# An Antibody Fv Against a Ribonuclease P Protein

The starting design was an antibody Fv modelled against the ribonuclease P protein component of Candidatus Saccharibacteria. Every structure and binding effect described here was computed, not measured.

Target: MLERRFRFHGQGGLRWLYRKGRSVSNQHMSLKYSRNASRVHSRFTVVVTKKVYKAAAKRNRIRRRVYEIVRRHWQQIEAPYDIALTVRDPLALVMPPEELSQAVLGLLASARLLKNQQVEGGLK

Starting design: VH: EVQLQQSGPELVKPGASVKISCKASGYIFTLYSMNWVKQSHGKNLEWIGLINPGDGDTRYNQKFKGKATLTVDKSSRTAYMELLSLTSEDSAVYYCARDNLFLDIFAVWGAGTTVTVSS VL: DIQMTQTTSSLSASLGDRVTISCRASQDVGNNLHWYQQKPDGTVNLLIFYVIVLNSGVPSRFSGSGSGTDYSLTISNLEQEDIATYFCQQTRSTPFTFGGGTKLEIK

Predicted complex (target, then binder):
Amino acid sequence: MLERRFRFHGQGGLRWLYRKGRSVSNQHMSLKYSRNASRVHSRFTVVVTKKVYKAAAKRNRIRRRVYEIVRRHWQQIEAPYDIALTVRDPLALVMPPEELSQAVLGLLASARLLKNQQVEGGLK
Amino acid sequence: EVQLQQSGPELVKPGASVKISCKASGYIFTLYSMNWVKQSHGKNLEWIGLINPGDGDTRYNQKFKGKATLTVDKSSRTAYMELLSLTSEDSAVYYCARDNLFLDIFAVWGAGTTVTVSS
Amino acid sequence: DIQMTQTTSSLSASLGDRVTISCRASQDVGNNLHWYQQKPDGTVNLLIFYVIVLNSGVPSRFSGSGSGTDYSLTISNLEQEDIATYFCQQTRSTPFTFGGGTKLEIK
Repeated sequence: MLERRFRFHGQGGLRWLYRKGRSVSNQHMSLKYSRNASRVHSRFTVVVTKKVYKAAAKRNRIRRRVYEIVRRHWQQIEAPYDIALTVRDPLALVMPPEELSQAVLGLLASARLLKNQQVEGGLK
Repeated sequence: EVQLQQSGPELVKPGASVKISCKASGYIFTLYSMNWVKQSHGKNLEWIGLINPGDGDTRYNQKFKGKATLTVDKSSRTAYMELLSLTSEDSAVYYCARDNLFLDIFAVWGAGTTVTVSS
Repeated sequence: DIQMTQTTSSLSASLGDRVTISCRASQDVGNNLHWYQQKPDGTVNLLIFYVIVLNSGVPSRFSGSGSGTDYSLTISNLEQEDIATYFCQQTRSTPFTFGGGTKLEIK
């Protein structure tokens, strides 16, 4: 689980990010991000709305799955950025962990938010 | 474990047809597109097309329209490719490759099926 | 159709070397550029996707770079198991297309 100090808290910061941030998206997921020069570390949040699942337990499971991917690759994510990843596809709940990781990392790479380097876990 | 098991080598005569298979295991067959790739003489890889087993939707490389037909059997979790009116130019290794659910990357490959067309 | 070109068809290097394999697209493919490794026995594996992301289980000595039309795969500290043919692929638009491959051999 990503440490609390690296998570995005508060509605004001999120509202500003959605208004002013850059975006990369596909029909399954999207990123909103903006450089935050006043900070040393990036902040990350995962957004899953009731449109995806009405049940909060299912939304929270998706959030936990994505936060774990982000935690594992934290040193490879560019800093300092405010980053919001929105999950739109309910298959994120059940898809294999490696595929969800590939999808998240692919989206971060498209936003140029990954440093050049390897995926955590290496070869088998 | 995700696996794609392809049918064995085929030796066929010019003008005939051949149907090769790709049996999927370890995942929900109908959620992922299956791609087919031709490799000529251990060299060039050419994308033939894809099929979505969920709805049977296909896309073909224009080069292979009329040559290749892609189908699936959901009950056996098997994808098929039929090659028609074979010539020596169709002699190749043919791969099936499954995508990632959210990305157009060929994440899992079969071992390949050698098709040899000889007179 | 977007044509992918790997001008070096074969490359010889020594163990421990740093090797760079080039790939050029006939037009901008953005981040939709991927690398595959084909072992001598014909086994094909996804190596790198979206230019820079190493697939799970791929050693850290592999890296990717590039943008627009020019892309590279680099192997630092070459090992015996890296004997293979390496293919780039674009998925910006259909038909998806591959480079001609670069066969890597150890001296």

Numbering is sequential along each chain, rather than following an antibody scheme. The Fv lay along the target helix running through Glu99, Gln102 and Gly106. Heavy-chain Tyr32 and Arg98 met target Glu99, while heavy-chain Phe102, in CDR-H3, rested against target His28, Met29, Asp89, Leu91, Met95 and Ala103. Light-chain CDR-L2 covered the helix farther along. Each step was compared with the best design so far, called the parent sequence.

## CDR-H3 and the neighbouring loops

With heavy-chain L101I, F102Y and I105T, the binder was predicted to hold the target far less avidly. In the parent sequence, Leu101 lay against target Met95, and Ile105 only grazed target Gln102. The variant could not be placed reliably, so its contacts were unknown. Branching near the backbone at 101, or a hydroxyl added to the closely surrounded ring at 102, may have been unwelcome.

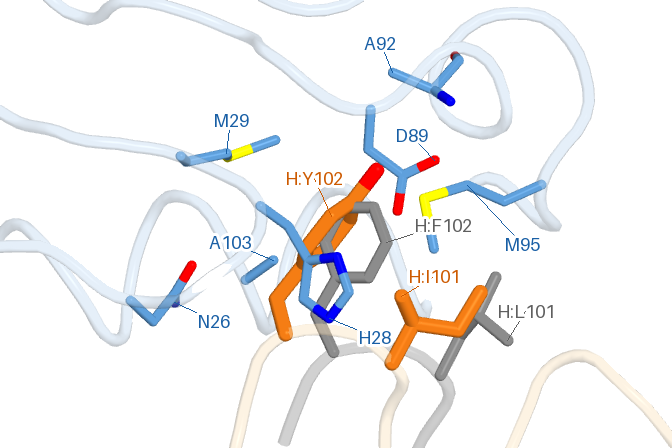
Heavy-chain F102Y and L101I near target His28, Met29 and Met95, with old side chains gray, new ones orange and target residues blue. Here and below, any dashes link polar atoms that lie close in one sampled model; a bond that most other predictions lack is treated as absent in the text.

The bottom line on heavy-chain Y32H and L103R with light-chain L54N was much poorer predicted binding. Tyr32 had hydrogen-bonded to target Glu99, Leu103 had touched target Gln102 and Ala103, and Leu54 had met target Gln118. No dependable pose emerged, but a charged arginine plausibly suited the small, nonpolar alanine poorly.

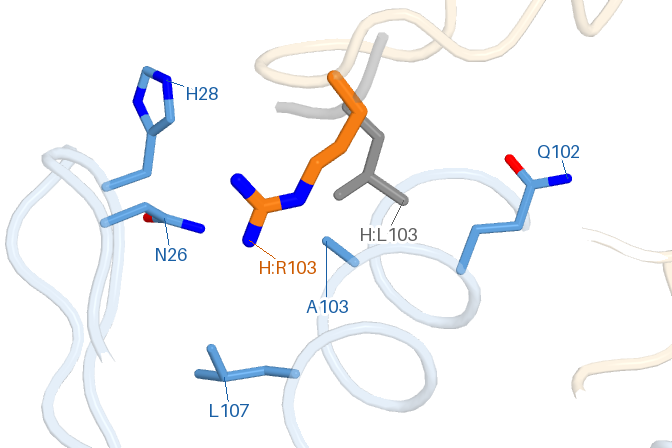
Heavy-chain L103R, laid onto the earlier pose, near target Gln102 and Ala103.

Once the binder acquired heavy-chain R98W and F102W and light-chain Y50R, the complex was expected to be far less stable. Its geometry was uncertain. The step removed the charge that paired with target Glu99, enlarged the central ring, and replaced an aromatic lying on target Gly106; any of these could have contributed.

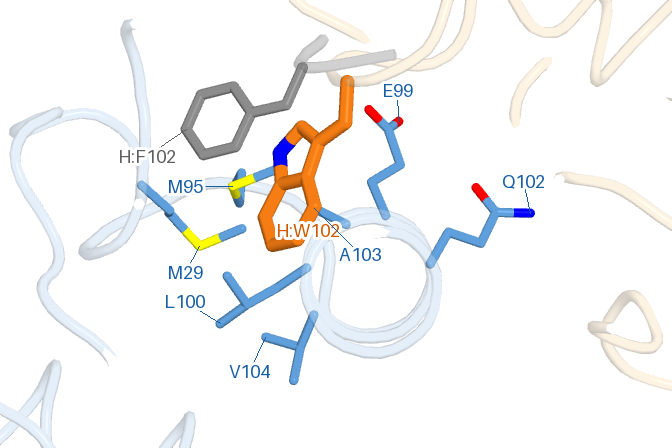
Heavy-chain F102W, laid onto the earlier pose, near target Met29, Met95 and Ala103.

## The light-chain side of the helix

Predicted affinity fell steeply for heavy-chain L31Y with light-chain I52Y and V53T. Leu31 had scarcely reached target Leu91, whereas Ile52 had covered target Ala109 and Leu114, and Val53 target Leu105. Bulkier or more polar groups may have disturbed this nonpolar patch, although the model offered no trustworthy arrangement to check.

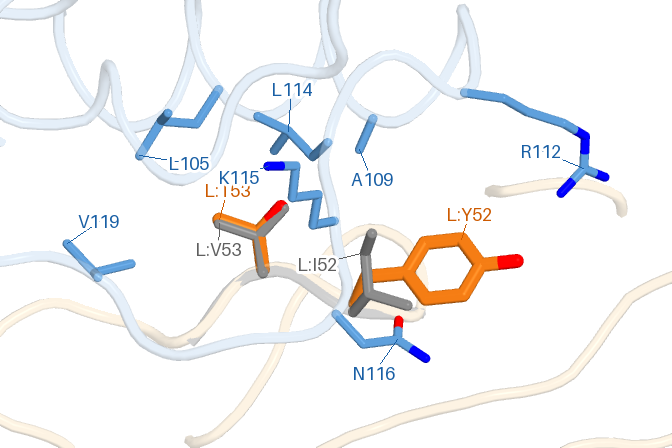
Light-chain V53T and I52Y, laid onto the earlier pose, near target Leu105, Ala109 and Leu114.

Heavy-chain I105S with light-chain Y50F and L54F seemed to diminish computed affinity. The substitutions shrank a marginal contact with target Gln102, removed the hydroxyl from the ring over target Gly106, and put an aromatic where leucine had met target Gln118. With the binding mode unresolved, the cause remained open.

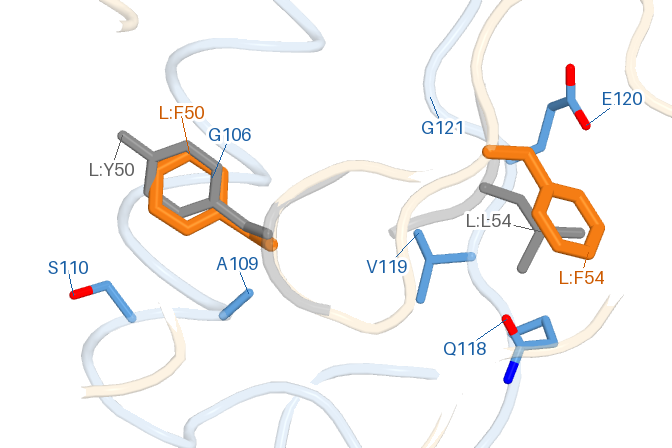
Light-chain L54F and Y50F near target Gly106, Ser110 and Gln118.

## In and around CDR-H3

Binding was next examined for heavy-chain D55N and N100H with light-chain N32A, and the prediction was a large gain over the parent sequence. Asn100 had touched target Glu99 and hydrogen-bonded to Gln102. His100 bonded to the backbone of target Glu99 and lay against Glu99, Gln102 and Ala103, as a flat ring with polar nitrogens can. The other two positions made no steady target contact before or after.

Elsewhere, light-chain Ser56 gained a hydrogen bond to target Glu98, light-chain Tyr50 reached target Ser110, and light-chain Asn31 switched its backbone partner from target Ser110 to Ala109. Heavy-chain Leu101 lost its backbone bond to target Glu99, and heavy-chain Leu103 left target Gln102. Histidine was a plausible contributor, though never tested alone. All three substitutions were carried forward.

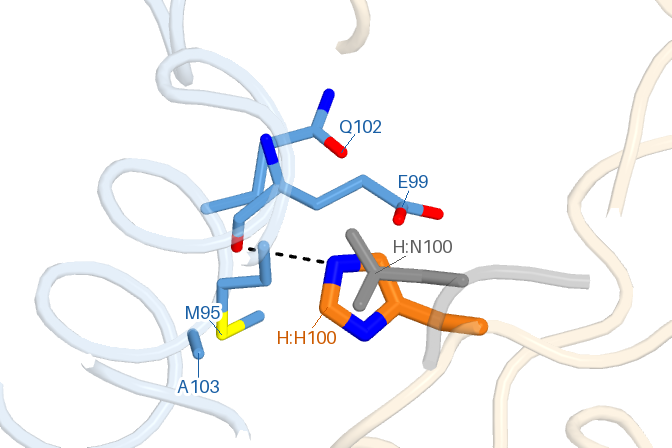
Heavy-chain N100H beside target Glu99, Gln102 and Ala103.

With heavy-chain D99K and A107P and light-chain R92Q, the binder was predicted to bind far more avidly still. None of these positions touched the target steadily in either form, so contacts did not explain the result. Proline might have restrained CDR-H3, and lysine might have suited a loop close to acidic target residues. All three joined the parent sequence.

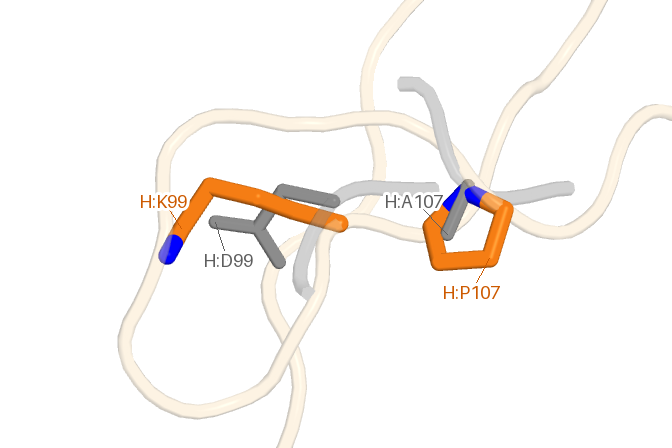
Heavy-chain D99K and A107P, with no target residue close enough to be drawn.

## The surface around target His28, Met95 and Glu99

For heavy-chain L31Q, Y32R and F102M, the bottom line was essentially unchanged predicted binding. Arg32 replaced tyrosine's hydrogen bond to target Glu99 with a salt bridge, but heavy-chain Arg98 lost its own. Gln31 loosened the contact that leucine now made with target Leu91. Met102 kept much of phenylalanine's footprint, giving up target Met29 and Leu91, which suggested that a long, flexible nonpolar chain could stand in for the ring. The parent sequence was retained.

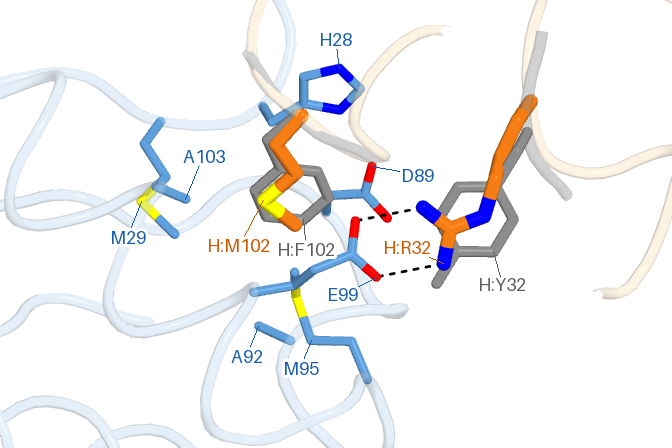
Heavy-chain F102M and Y32R near target His28, Met95 and Glu99.

Given heavy-chain F102V and light-chain Y50M and S56P, the modelled complex became far less stable. Val102 reached only target Asn26 and His28, apparently too short to fill phenylalanine's place, and the Fv shifted. Met50 still covered target Gly106 and Ser110, but Pro56, lacking a hydroxyl, lost the hydrogen bond to target Glu98.

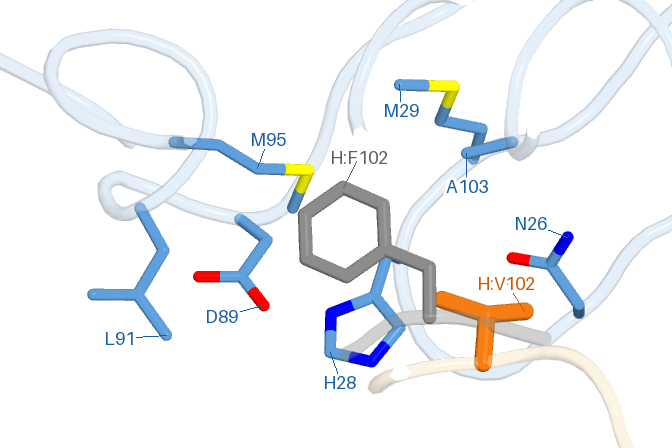
Heavy-chain F102V near target Asn26, His28 and Met95.

Predicted affinity dropped sharply for heavy-chain F102N with light-chain F49E and V53Y. The variant had no reliable placement. Polar groups replaced both the central ring and the framework phenylalanine on target Gln102 and Gly106, while a much larger residue replaced the valine on target Leu105. Lost nonpolar packing was a reasonable inference.

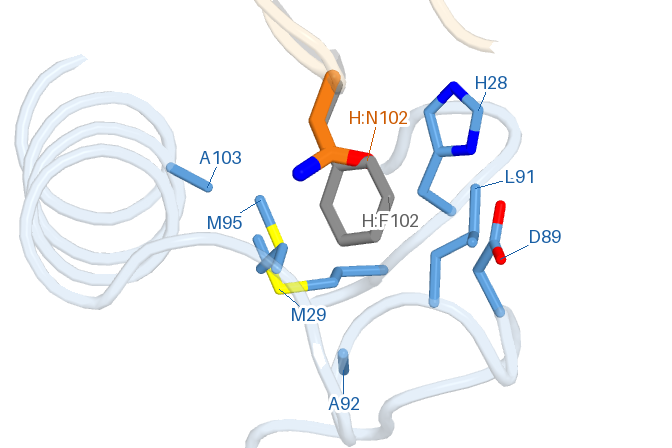
Heavy-chain F102N, laid onto the earlier pose, near target His28, Met29 and Met95.

Heavy-chain Y32R and L101S with light-chain F49N appeared to weaken predicted affinity. Arg32 again formed a salt bridge to target Glu99. Ser101 traded leucine's packing on target Leu91 and Met95 for hydrogen bonds to target His28 and Glu99, while Asn49 only brushed the helix that phenylalanine had covered. Heavy-chain His100 also lost the bond it made to target Gln102 in the parent sequence. The new polar contacts apparently did not repay these losses.

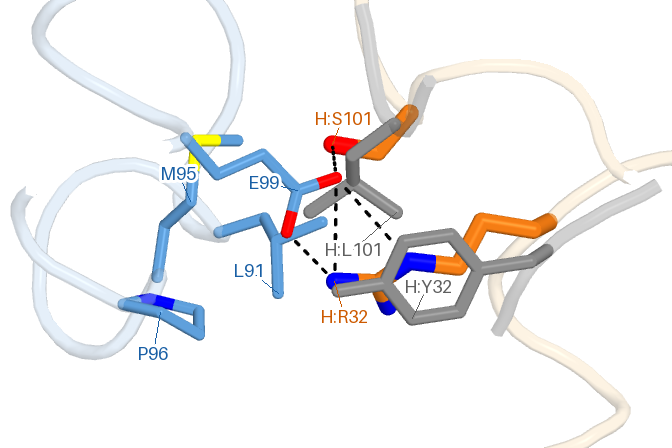
Heavy-chain L101S and Y32R near target Leu91, Met95 and Glu99.

When heavy-chain Y32R, H100R and L103Q were examined, the computed result was a large loss relative to the parent sequence. Arg100 kept a hydrogen bond to target Gln102 but lacked histidine's contacts with target Ala103 and the Glu99 backbone. Gln103 stayed on target Ala103 and added a bond to the Gln102 backbone. Arg32 paired with target Glu99 as heavy-chain Arg98 let go; three arginines near one carboxylate may have been too many.

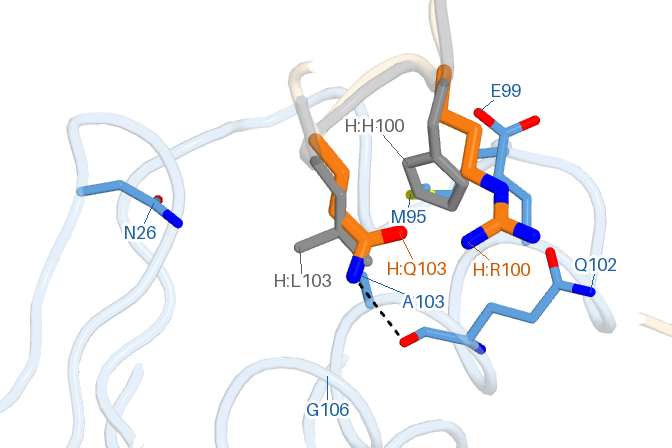
Heavy-chain H100R and L103Q near target Glu99, Gln102 and Ala103.

## The helix near target Gly106 and Ser110

With heavy-chain L101I and light-chain G30A and Y50R, the binder was expected to bind much less avidly. Ile101 kept leucine's partners, target Leu91 and Met95, and Ala30 lost only a glancing contact with target Ser110. Arg50 stayed on target Gly106 and hydrogen-bonded to Ser110 instead of packing against it. Light-chain Asn31 lost its bond to target Ala109, and heavy-chain Phe102 its contact with target Ala92. These modest changes only partly explained so large a decline.

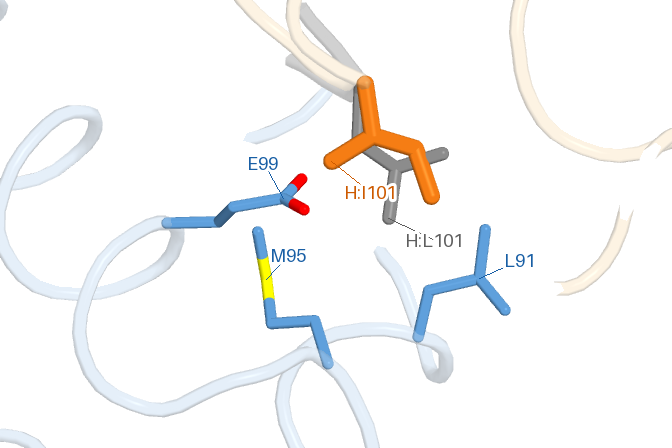
Heavy-chain L101I beside target Leu91, Met95 and Glu99.

Light-chain G30D, Y50W and I52T came down to much poorer predicted binding. Asp30 gained a salt bridge to target Arg112, and Trp50 covered target Gly106 and Ser110 as tyrosine had. Thr52, smaller and more polar than isoleucine, no longer rested on target Leu114. A peripheral ion pair, probably weakened by water, may have been a poor exchange for that packing.

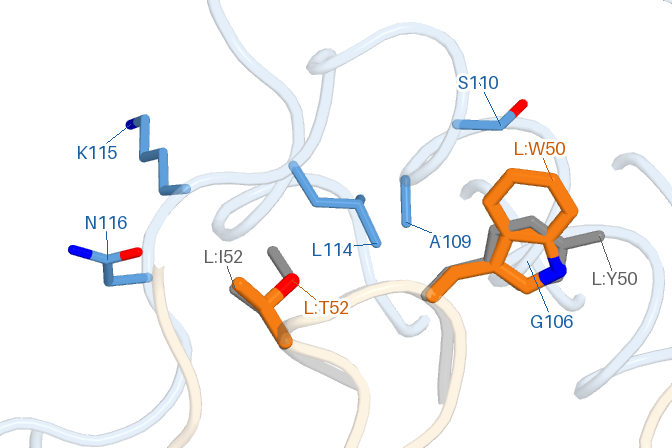
Light-chain Y50W and I52T near target Gly106, Ser110 and Leu114.

## Heavy-chain contacts with target Glu99 and Ala103

With heavy-chain Y32R and H100N and light-chain L54Y in place, the complex was predicted to be less stable. Arg32 bridged to target Glu99, and Tyr54 reached target Gln118, where leucine no longer made steady contact. Restoring Asn100 kept the bond to target Gln102 but surrendered target Ala103 and the Glu99 backbone bond. This was consistent with a useful role for histidine, without isolating it.

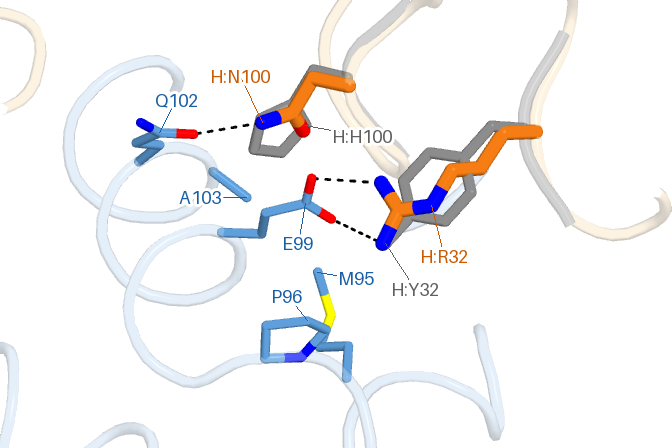
Heavy-chain H100N and Y32R near target Glu99, Gln102 and Ala103.

Predicted affinity went down greatly for heavy-chain Y32L, F102L and L103M. Leu32, unable to hydrogen-bond through its side chain, lost target Glu99 altogether. Leu102 gained a backbone bond to target Asn26 but relinquished target Leu91 and Ala92, while Met103 kept target Ala103 and added Gln102. Because methionine at 102 had been tolerated with a similarly reduced footprint, the loss at position 32 was a plausible contributor.

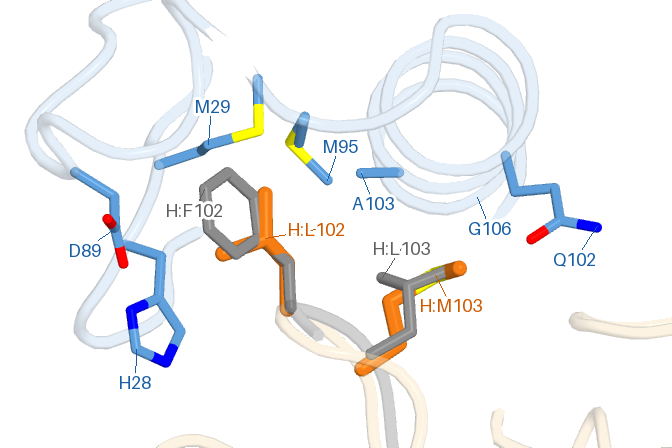
Heavy-chain F102L and L103M near target His28, Met95 and Ala103.

## What the target asked of a binder

The best design carried heavy-chain D55N, D99K, N100H and A107P with light-chain N32A and R92Q. It was predicted to bind far better than the starting design, through a confidently modelled interface.

Final design: VH: EVQLQQSGPELVKPGASVKISCKASGYIFTLYSMNWVKQSHGKNLEWIGLINPGNGDTRYNQKFKGKATLTVDKSSRTAYMELLSLTSEDSAVYYCARKHLFLDIFPVWGAGTTVTVSS VL: DIQMTQTTSSLSASLGDRVTISCRASQDVGNALHWYQQKPDGTVNLLIFYVIVLNSGVPSRFSGSGSGTDYSLTISNLEQEDIATYFCQQTQSTPFTFGGGTKLEIK

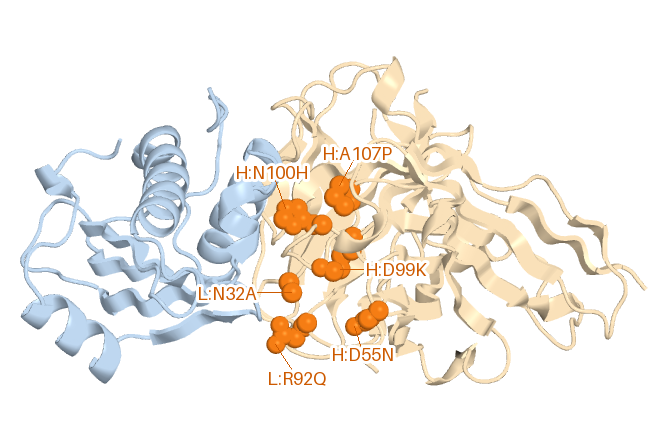
The final complex, with the target pale blue, the binder pale orange and side chains differing from the start shown as orange spheres.

Because substitutions always came in groups, the preferences at individual positions remained inferences. On the heavy chain, the predictions favored a large nonpolar residue at 102, with phenylalanine retained and methionine tolerated in one combination. Leucines at 101 and 103 flanked it, covering target Leu91, Met95 and Ala103. Target Glu99 was best served by heavy-chain Tyr32 and Arg98, with His100 lying along the helix.

On the light chain, the predictions favored aromatic Phe49 and Tyr50 over target Gly106, whose lack of a side chain lets rings approach closely. They also favored aliphatic Ile52 and Val53 against target Leu114 and Leu105, and hydrogen bonds from Asn31, Asn55 and Ser56. The noncontacting substitutions were worth keeping with their groups. The predictions argued against small or polar residues at heavy-chain 102, crowding arginines around target Glu99, and giving up nonpolar packing for extra hydrogen bonds or salt bridges.